The target is kynurenine formamidase from Methanoplanus.

Target sequence: MAVYDVTRKVCDRLMAYPGDPAAEIYSQTTDHCMVSEISMCSHSGTHIDAPRHYLPKGCSVDMIDPFRLIGPVVVVDSGVKCGEIAAECFLSELRNENCKRLLIKTGFSYEDKFREDYPYLSEGAARMIADAGLLSFGIDTPSVDPYGGSGENHRIILSENIPIIELLNLSDVKSGSYFMYALPLRLNGLDGSPARVILTDPEDELL

Starting antibody Fv, with each chain numbered sequentially: VH: DVQLQESGPGLVKPSQSLSLTCTVTGYSITSGYRSNWIRQFPGNKLEWMGYINSDGVINYNPSLKSRISITRDTSKNQFFLQLNSVTTEDTATYYCAILIKLYPYWGQGTLVTVSA VL: DIVLTQSPTIMSVSPGEKVTLTCSASSSVDSSILYWYQQKPGSSPKVWIYSGSKRESGVPARFSGSGSGTSYSLTISSMEAEDAASYFCLQSFTYPRTFGGGTKLELK

Structure prediction before any mutation:
């Protein structure tokens, strides 16, 4: 039984998308306990984008059906280290009725600093994800869109009520089938949430 | 085995509304796919009209957006086309189609003639 | 809207001849979302080629698709009687999804 924690650590060195608030943690020790104040962007570290992120009337993160975020998942290692990820990388998975949730691994899983040339989806790939009607989609990069882009890949996917998981750490995960738990905070009315994401073996015997 | 069947009136008068039903068997229309309407004019040209997805999200062809409505009844596993203010130029064979994992399943089509 | 122009509009071909049908897009499309449909009289269209070049299940090996950007082709290496049909290209790169005007392929 293998358990993979595919979540990036939240700390003061956590990479931030340019222009987003950095994570800040302030800890205090009192007479008998420690308490910390945490300030972070709703899209910091490993996180879930709700439709509201790009769609003003879209579903908020607290209203995402948990069935979209918990269940069988397929991981595909694209092998892409920078630039565009083409739909051909995972076309067979999108045509497979047993693939309802999909995570894409890139070379970015091995990196802990933001870079502008991170791998991102081609617009055709985003269109095919939306057309396949996935329950959820995830990637290990800061965004499904290219740096400096207009956000079109987000709009394509989120407009179909498909939540997006970003900044996964899949460095220890090989292509294959798993069972996923992707758990956002229940942030009332918000556009996204940091999340803890765990993969287990496909016939999940722990539960 | 997925099967789709279009039904509705074959003759509609100009300025009235065209209403069609697509009845789906072999799959639930709530199971993560898109329900489309496509029409084929005399002369064989095809036009995508729009879809409703499993969550009720709508996307219409802009050329039709003021006249078209696509709805569904999940309890009957049906989806519907309404096209308002029709003219003789709306005479066509109307198809429903469901996209499942990137594969489209089409109905057999129903001819709708718009004439006085 | 992306306009797809197909040529020729009608083609009569003898058995065994090579057939090339073209589809020209008004702006570049991603080949992964370019499709070809076959339609026989009295029947609904059937997807024949997906992702620009991949044959759907049951499609004979004599059919092939190619192209990128604004220019796509459907080729039949050796015409057979059962190949007589209308062929349409479709893009779903942008909305609205648009079809080409079709090519009617006839057996001579």
């Amino acid at each position: 039984m293998a358990v993979y924690d595919v979540t990036r650590k939240v700390c003061d060195r956590l990479m931030a998308y340019p222009g987003d608030p950095a994570a800040e943690i302030y800890s205090q020790t009192t007479d008998h306990c420690m308490v910390s104040e945490i300030s972070m962007c709703s899209h910091s570290g490993t996180h879930i984008d709700a439709p509201r992120h790009y769609l003003p009337k879209g579903c908020s993160v607290d209203m995402i059906d948990p069935f979209r975020l918990i269940g069988p998942v397929v991981v595909v290692d694209s092998g892409v280290k920078c630039g565009e990820i083409a739909a051909e990388c995972f076309l067979s998975e999108l045509r497979n009725e047993n693939c309802k949730r999909l995570l894409i691994k890139t070379g970015f899983s091995y990196e802990d600093k933001f870079r502008e040339d991170y791998p991102y989806l081609s617009e055709g790939a985003a269109r095919m994800i939306a057309d396949a009607g996935l329950l959820s989609f995830g990637i290990d990069t800061p965004s499904v869109d290219p740096y400096g882009g207009s956000g079109e890949n987000h709009r394509i996917i989120l407009s179909e009520n498909i939540p997006i998981i970003e900044l996964l750490n899949l460095s220890d995960v090989k292509s294959g089938s798993y069972f996923m738990y992707a758990l956002p905070l229940r942030l009332n009315g918000l556009d996204g949430s940091p999340a803890r994401v765990i993969l287990t073996d496909p016939e999940d015997e722990l539960l | 085995d997925v099967q789709l069947q279009e039904s509705g009136p074959g003759l509609v008068k100009p300025s009235q509304s065209l209403s069609l039903t697509c009845t789906v068997t072999g799959y639930s229309i709530t199971s993560g796919y898109r329900s489309n309407w496509i029409r084929q004019f005399p002369g064989n040209k095809l036009e995508w009209m729009g879809y409703i997805n499993s969550d009720g999200v709508i996307n219409y062809n802009p050329s039709l957006k003021s006249r078209i409505s696509i709805t569904r009844d999940t309890s009957k596993n049906q989806f519907f086309l309404q096209l308002n203010s029709v003219t003789t130029e709306d005479t066509a064979t109307y198809y429903c189609a469901i996209l499942i994992k990137l594969y489209p399943y089409w109905g057999q089509g129903t001819l709708v003639t718009v004439s006085a | 809207d992306i306009v797809l122009t197909q040529s020729p509009t009608i083609m009569s071909v003898s058995p065994g001849e090579k057939v090339t049908l073209t589809c020209s897009a008004s702006s570049s499309v991603d080949s992964s979302i370019l499709y070809w449909y076959q339609q026989k009289p009295g029947s609904s269209p059937k997807v024949w080629i997906y992702s620009g070049s991949k044959r759907e299940s049951g499609v004979p090996a004599r059919f092939s698709g190619s192209g990128s950007g604004t220019s796509y082709s459907l080729t039949i290496s050796s015409m057979e009687a059962e190949d007589a049909a209308s062929y349409f290209c479709l893009q779903s790169f942008t909305y609205p999804r648009t079809f080409g005007g079709g090519t009617k392929l006839e057996l001579k």

All structures and effects described here are predictions from a structural model, plausible but unverified by experiment.

## Variant 1: VL Ser31Gly

With Ser31Gly in CDR-L1, predicted binding held steady. The serine had only grazed target Glu88, and glycine made no consistent contact. Elsewhere, the backbone of VH Leu102 gained a hydrogen bond to target Arg95, with no evident benefit. The starting design remained the incumbent, the best design so far.

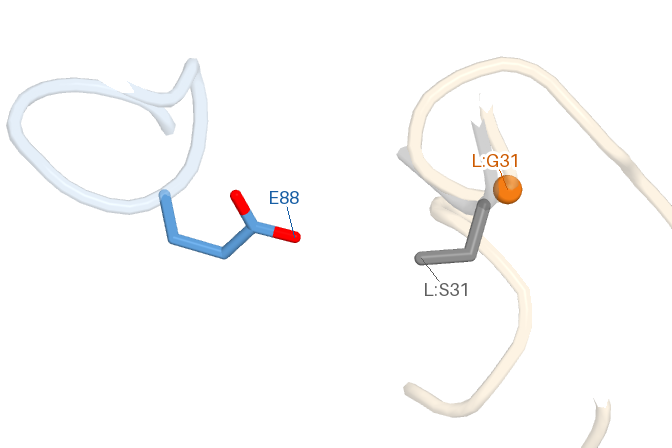
VL Ser31Gly near target Glu88, with the old side chain in gray, the new in orange and target residues in blue. Here and below, any dashes link polar atoms that lie close in one sampled model; the text follows the consensus of the predictions, so the two can differ.

## Variant 2: VH Leu102Ile

Leu102Ile, placed in the incumbent's CDR-H3, appeared strongly unfavorable to predicted binding. Both side chains rested against target Leu94, Arg95, Asp131 and Ala132, but neighboring VH Lys101 lost its hydrogen bond to the backbone of target Leu94. Isoleucine branches closer to the main chain than leucine does, which may have disturbed the loop. The contacts only partly explained so large a loss.

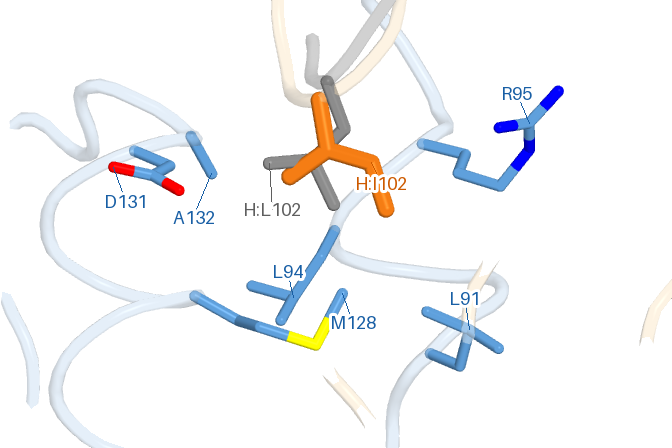
VH Leu102Ile among target Leu91, Leu94, Arg95, Met128, Asp131 and Ala132.

## Variant 3: VH Leu102Trp

For Leu102Trp, the prediction was a severe impairment. Leucine had nestled between helical stretches of the target, whereas the tryptophan variant could not be placed reliably. Together with the isoleucine result, this suggested a site that selects for shape as well as hydrophobicity. Leucine stayed.

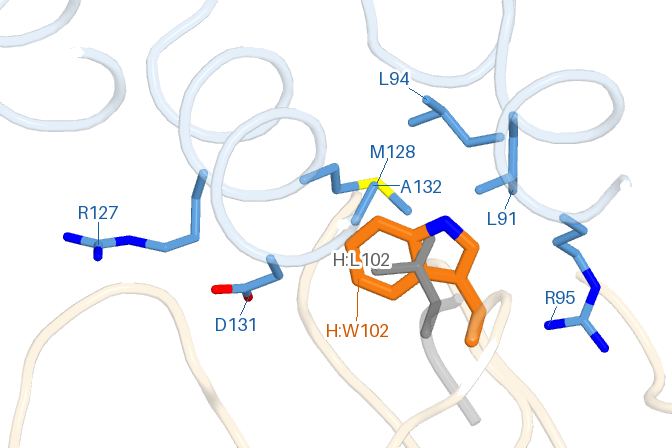
VH Leu102Trp with target Leu91, Leu94, Arg95, Arg127, Met128, Asp131 and Ala132.

## Variant 4: VL Ser31Gln

The computed effect of Ser31Gln on binding was neutral. Despite its longer reach, glutamine merely brushed target Glu88, as serine had. Since neither removing nor extending this side chain mattered, the position probably lay at the edge of the interface.

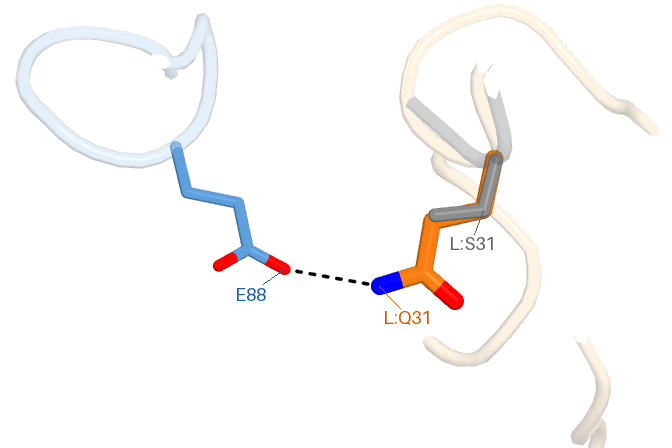
VL Ser31Gln beside target Glu88.

## Variant 5: VL Ser32Thr

Versus the incumbent, the Ser32Thr variant was predicted to be an equally good binder. This CDR-L1 serine had made glancing contact with target Ala87, Glu88, Gly124 and Met128. Threonine, with its extra methyl group, sat more firmly against Ala87 and Glu88. The closer fit brought no clear gain and was not carried forward.

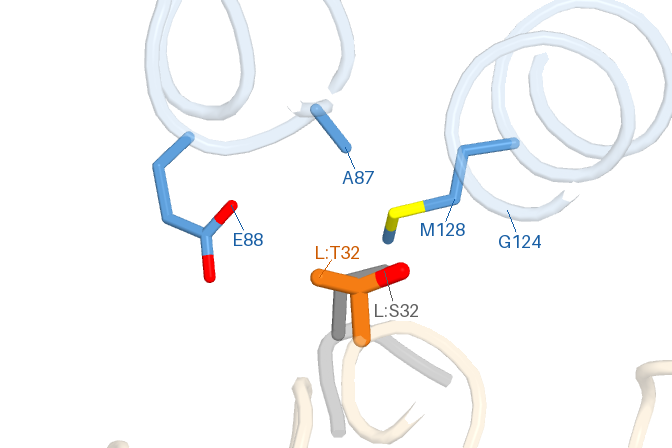
VL Ser32Thr near target Ala87, Glu88, Gly124 and Met128.

## Variant 6: VL Tyr50Asp

Compared with the incumbent, Tyr50Asp bound worse in the model. The framework tyrosine had lain against target Leu91 and Arg95. Aspartate instead formed a salt bridge with Arg95, and VL Ser51 gained a hydrogen bond to the same arginine. However, VL Glu56 lost its own salt bridge to Arg95, and VL Lys54 lost contact with target Leu91. Farther away, VH Arg34 settled against target Glu160 but also came near the like charge of target Arg127.

The new acid thus seemed to displace an existing ion pair, while probably paying a cost for shedding water. An opposite charge need not help when the target residue already has a partner.

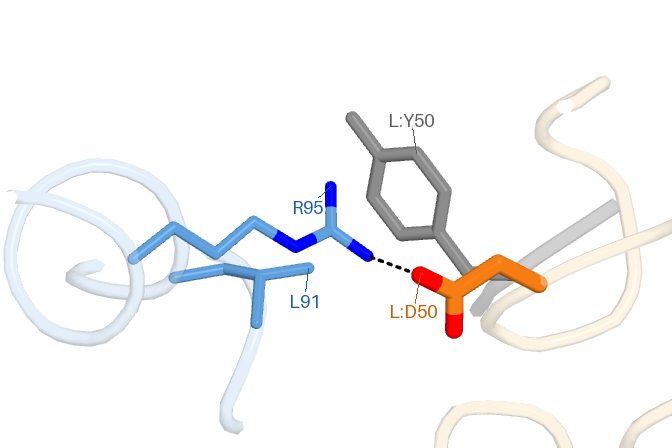
VL Tyr50Asp with target Leu91 and Arg95.

## Variant 7: VH Asn53Asp

With Asn53Asp in CDR-H2, predicted binding weakened. Asparagine had hydrogen-bonded to target Glu160. Aspartate is almost the same size, but it lacks the amide donor and put a negative charge beside that glutamate.

Nearby, VH Tyr51 lost both its hydrogen bond and its packing with Glu160, while VH Arg34 lost packing with target Asp131 and approached target Arg127. New hydrogen bonds, from the VH Leu102 backbone to target Arg95 and from VL Asp30 to target Ser122, did not compensate. Repulsion had probably unsettled the polar network around Glu160.

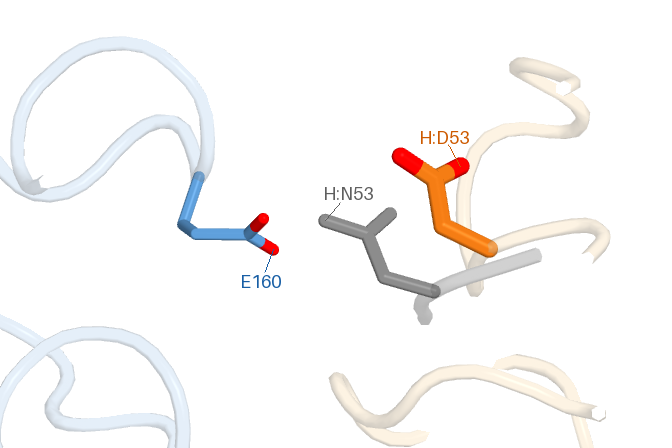
VH Asn53Asp beside target Glu160.

## Variant 8: VL Tyr50Ile

In the incumbent, Tyr50Ile seemed inconsequential for predicted binding. Isoleucine kept the contact with target Arg95 but gave up the one with Leu91. Arg95 also gained a hydrogen bond from the VH Leu102 backbone and packing from VH Tyr103. The aromatic ring appeared replaceable, though replacing it offered no advantage.

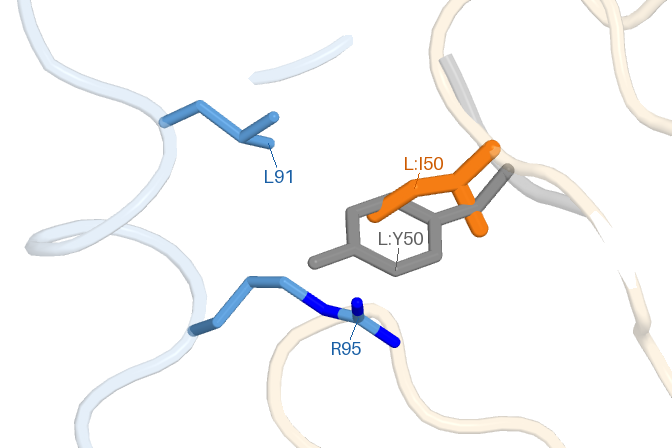
VL Tyr50Ile with target Leu91 and Arg95.

## Variant 9: VL Tyr50Gly

Tyr50Gly was, by prediction, a probable wash. In place of tyrosine's contacts with target Leu91 and Arg95, glycine retained only a faint touch on Arg95. Because the whole side chain could go, the earlier aspartate penalty more likely came from the added charge than from the missing ring. The incumbent kept its tyrosine.

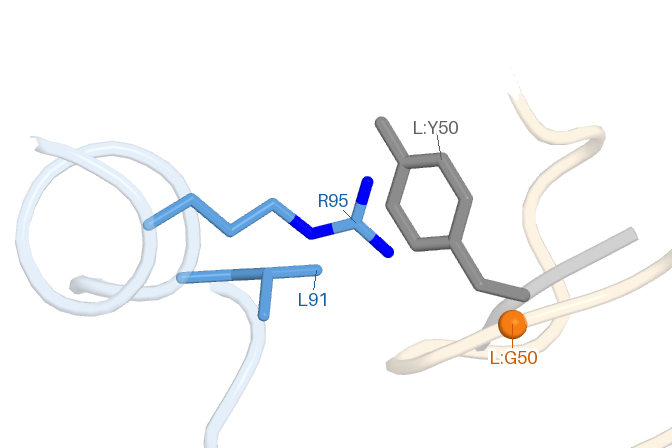
VL Tyr50Gly near target Leu91 and Arg95.

## Variant 10: VH Asn53Tyr

The modelled effect of Asn53Tyr on binding was highly detrimental. The asparagine had donated a hydrogen bond to target Glu160, but no dependable binding arrangement emerged with tyrosine, leaving no new contacts to interpret. Tyrosine can also donate a hydrogen bond, though from the far end of a bulky ring. Both substitutions at this position were consistent with a need for a compact, neutral donor.

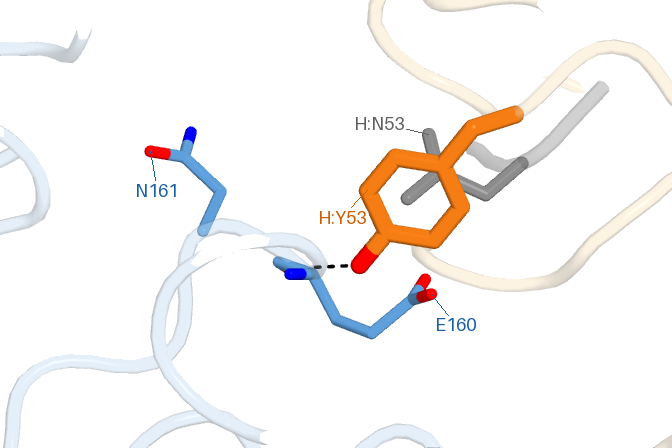
VH Asn53Tyr near target Glu160 and Asn161.

## Variant 11: VL Ile33Met

Versus the incumbent, the Ile33Met variant was probably the stronger binder, according to the model. Isoleucine in this CDR-L1 position had leaned on target Met128. Methionine kept that contact and extended it to Arg127 on the same helix, while VH Leu102 also came to rest against Met128. The longer, unbranched side chain presumably followed the helix surface better, allowing both antibody chains to close around Met128. This variant became the incumbent.

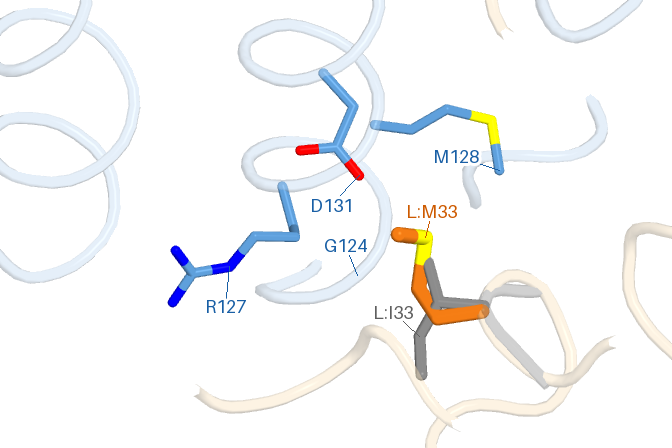
VL Ile33Met with target Gly124, Arg127, Met128 and Asp131.

## Variant 12: VL Ser92Ala

Ser92Ala was predicted to bind as well as the new incumbent. Serine and alanine at this CDR-L3 position both only skimmed target Arg127 and Asp131. The hydroxyl apparently contributed little, and the incumbent was unchanged.

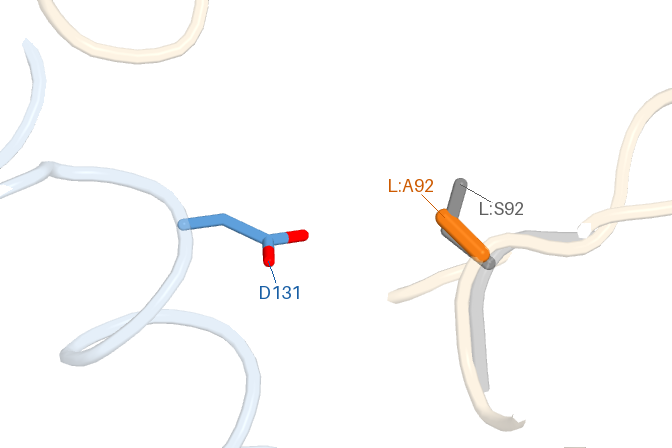
VL Ser92Ala near target Asp131.

## Variant 13: VL Phe93Trp

With Phe93Trp in CDR-L3, computed binding weakened. Phenylalanine had covered target Glu123 and Gly124, with its backbone hydrogen-bonded to target Arg127. Tryptophan preserved that bond and the Glu123 contact, but its packing shifted from Gly124 to Arg127. VL Asp30 also lost contact with target Gly124, as did VH Leu102 with target Met128.

A glycine in a helix lets a partner approach closely, and the larger ring may have spoiled that close fit. Phenylalanine was retained.

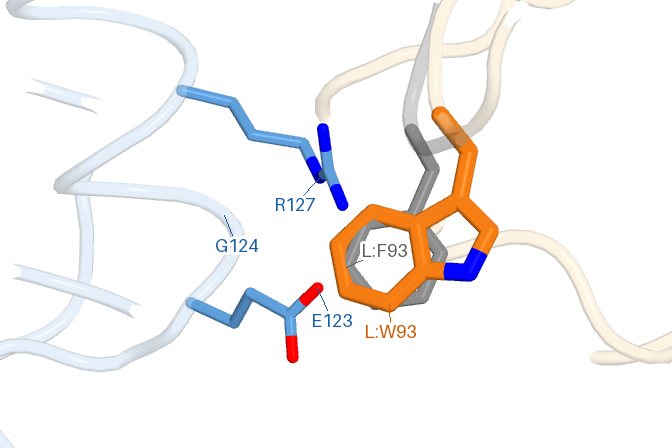
VL Phe93Trp with target Glu123, Gly124 and Arg127.

## Variant 14: VL Asp30Glu

Asp30Glu, placed in the incumbent's CDR-L1, appeared favorable to predicted binding. Aspartate had simply rested against target Gly124. Glutamate formed hydrogen bonds to target Ser122 and to the backbone of Gly124.

These residues lie at the start of a helix, where exposed backbone NH groups typically welcome a carboxylate. Since the charge was unchanged, the gain probably came from the reach of one extra methylene group. This variant, which also carried VL Met33, became the incumbent.

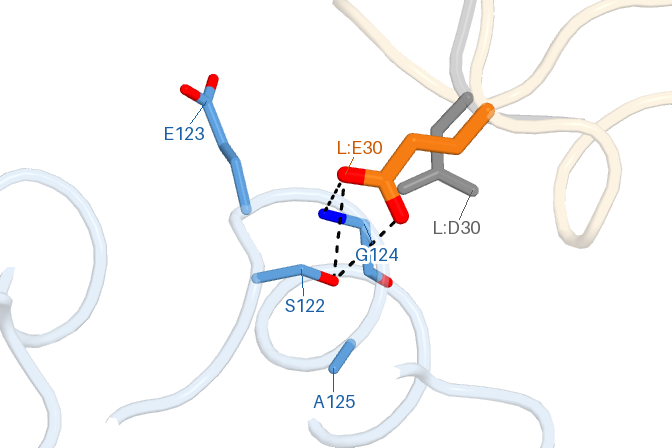
VL Asp30Glu with target Ser122, Glu123, Gly124 and Ala125.

## Variant 15: VL Tyr95Leu

For Tyr95Leu, the prediction was no appreciable change. The CDR-L3 tyrosine had lain against target Arg127, which leucine hardly reached. Although aromatic rings often interact favorably with arginine, this contact seemed dispensable. The substitution was not kept.

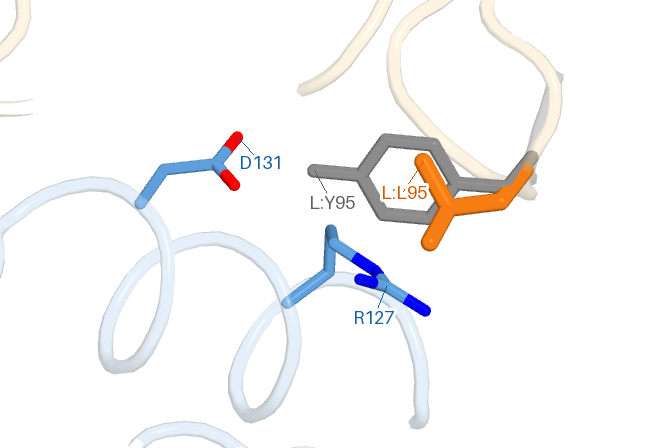
VL Tyr95Leu near target Arg127 and Asp131.

## The resulting design

The best design carried VL Asp30Glu + Ile33Met. It was predicted to bind better than the starting Fv, with moderate confidence in the modelled interface.

Final sequence: VH: DVQLQESGPGLVKPSQSLSLTCTVTGYSITSGYRSNWIRQFPGNKLEWMGYINSDGVINYNPSLKSRISITRDTSKNQFFLQLNSVTTEDTATYYCAILIKLYPYWGQGTLVTVSA VL: DIVLTQSPTIMSVSPGEKVTLTCSASSSVESSMLYWYQQKPGSSPKVWIYSGSKRESGVPARFSGSGSGTSYSLTISSMEAEDAASYFCLQSFTYPRTFGGGTKLELK

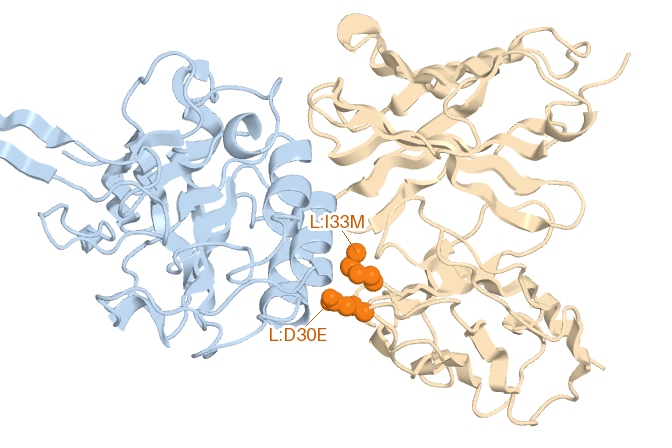
The final complex, with the target in pale blue, the binder in pale orange and side chains that differ from the start as orange spheres.

## What the target wants

The predictions favored a closely fitted hydrophobic center. VH 102 needed leucine, set among target Leu94, Arg95, Met128, Asp131 and Ala132. Along the target helix bearing Gly124, Arg127 and Met128, they favored flexible methionine at VL 33 and phenylalanine at VL 93. At the start of that helix, they preferred an acid at VL 30 long enough to reach Ser122 and the Gly124 backbone.

The target's acidic patch favored donors and positive charges. VH Asn53 and Tyr51 hydrogen-bonded to target Glu160, VH Arg34 paired with both Glu160 and Asp131, and VL Arg97 also paired with Asp131. Elsewhere, VH Lys101 bonded to the target backbone at Leu94 and Cys99, VH Asp55 paired with target Arg68, and VL Glu56 with target Arg95. Of these polar residues, only Asn53 was substituted, so the importance of the others was inferred from their contacts.

VL 31, 32, 92 and 95 tolerated the substitutions tried, and VL 50 tolerated the uncharged ones. The predictions argued against an acid at VH 53 or VL 50, larger rings at VH 53, VH 102 or VL 93, and even the seemingly conservative isoleucine at VH 102. Both predicted gains came from modest extensions of reach that preserved the side chain's chemical character.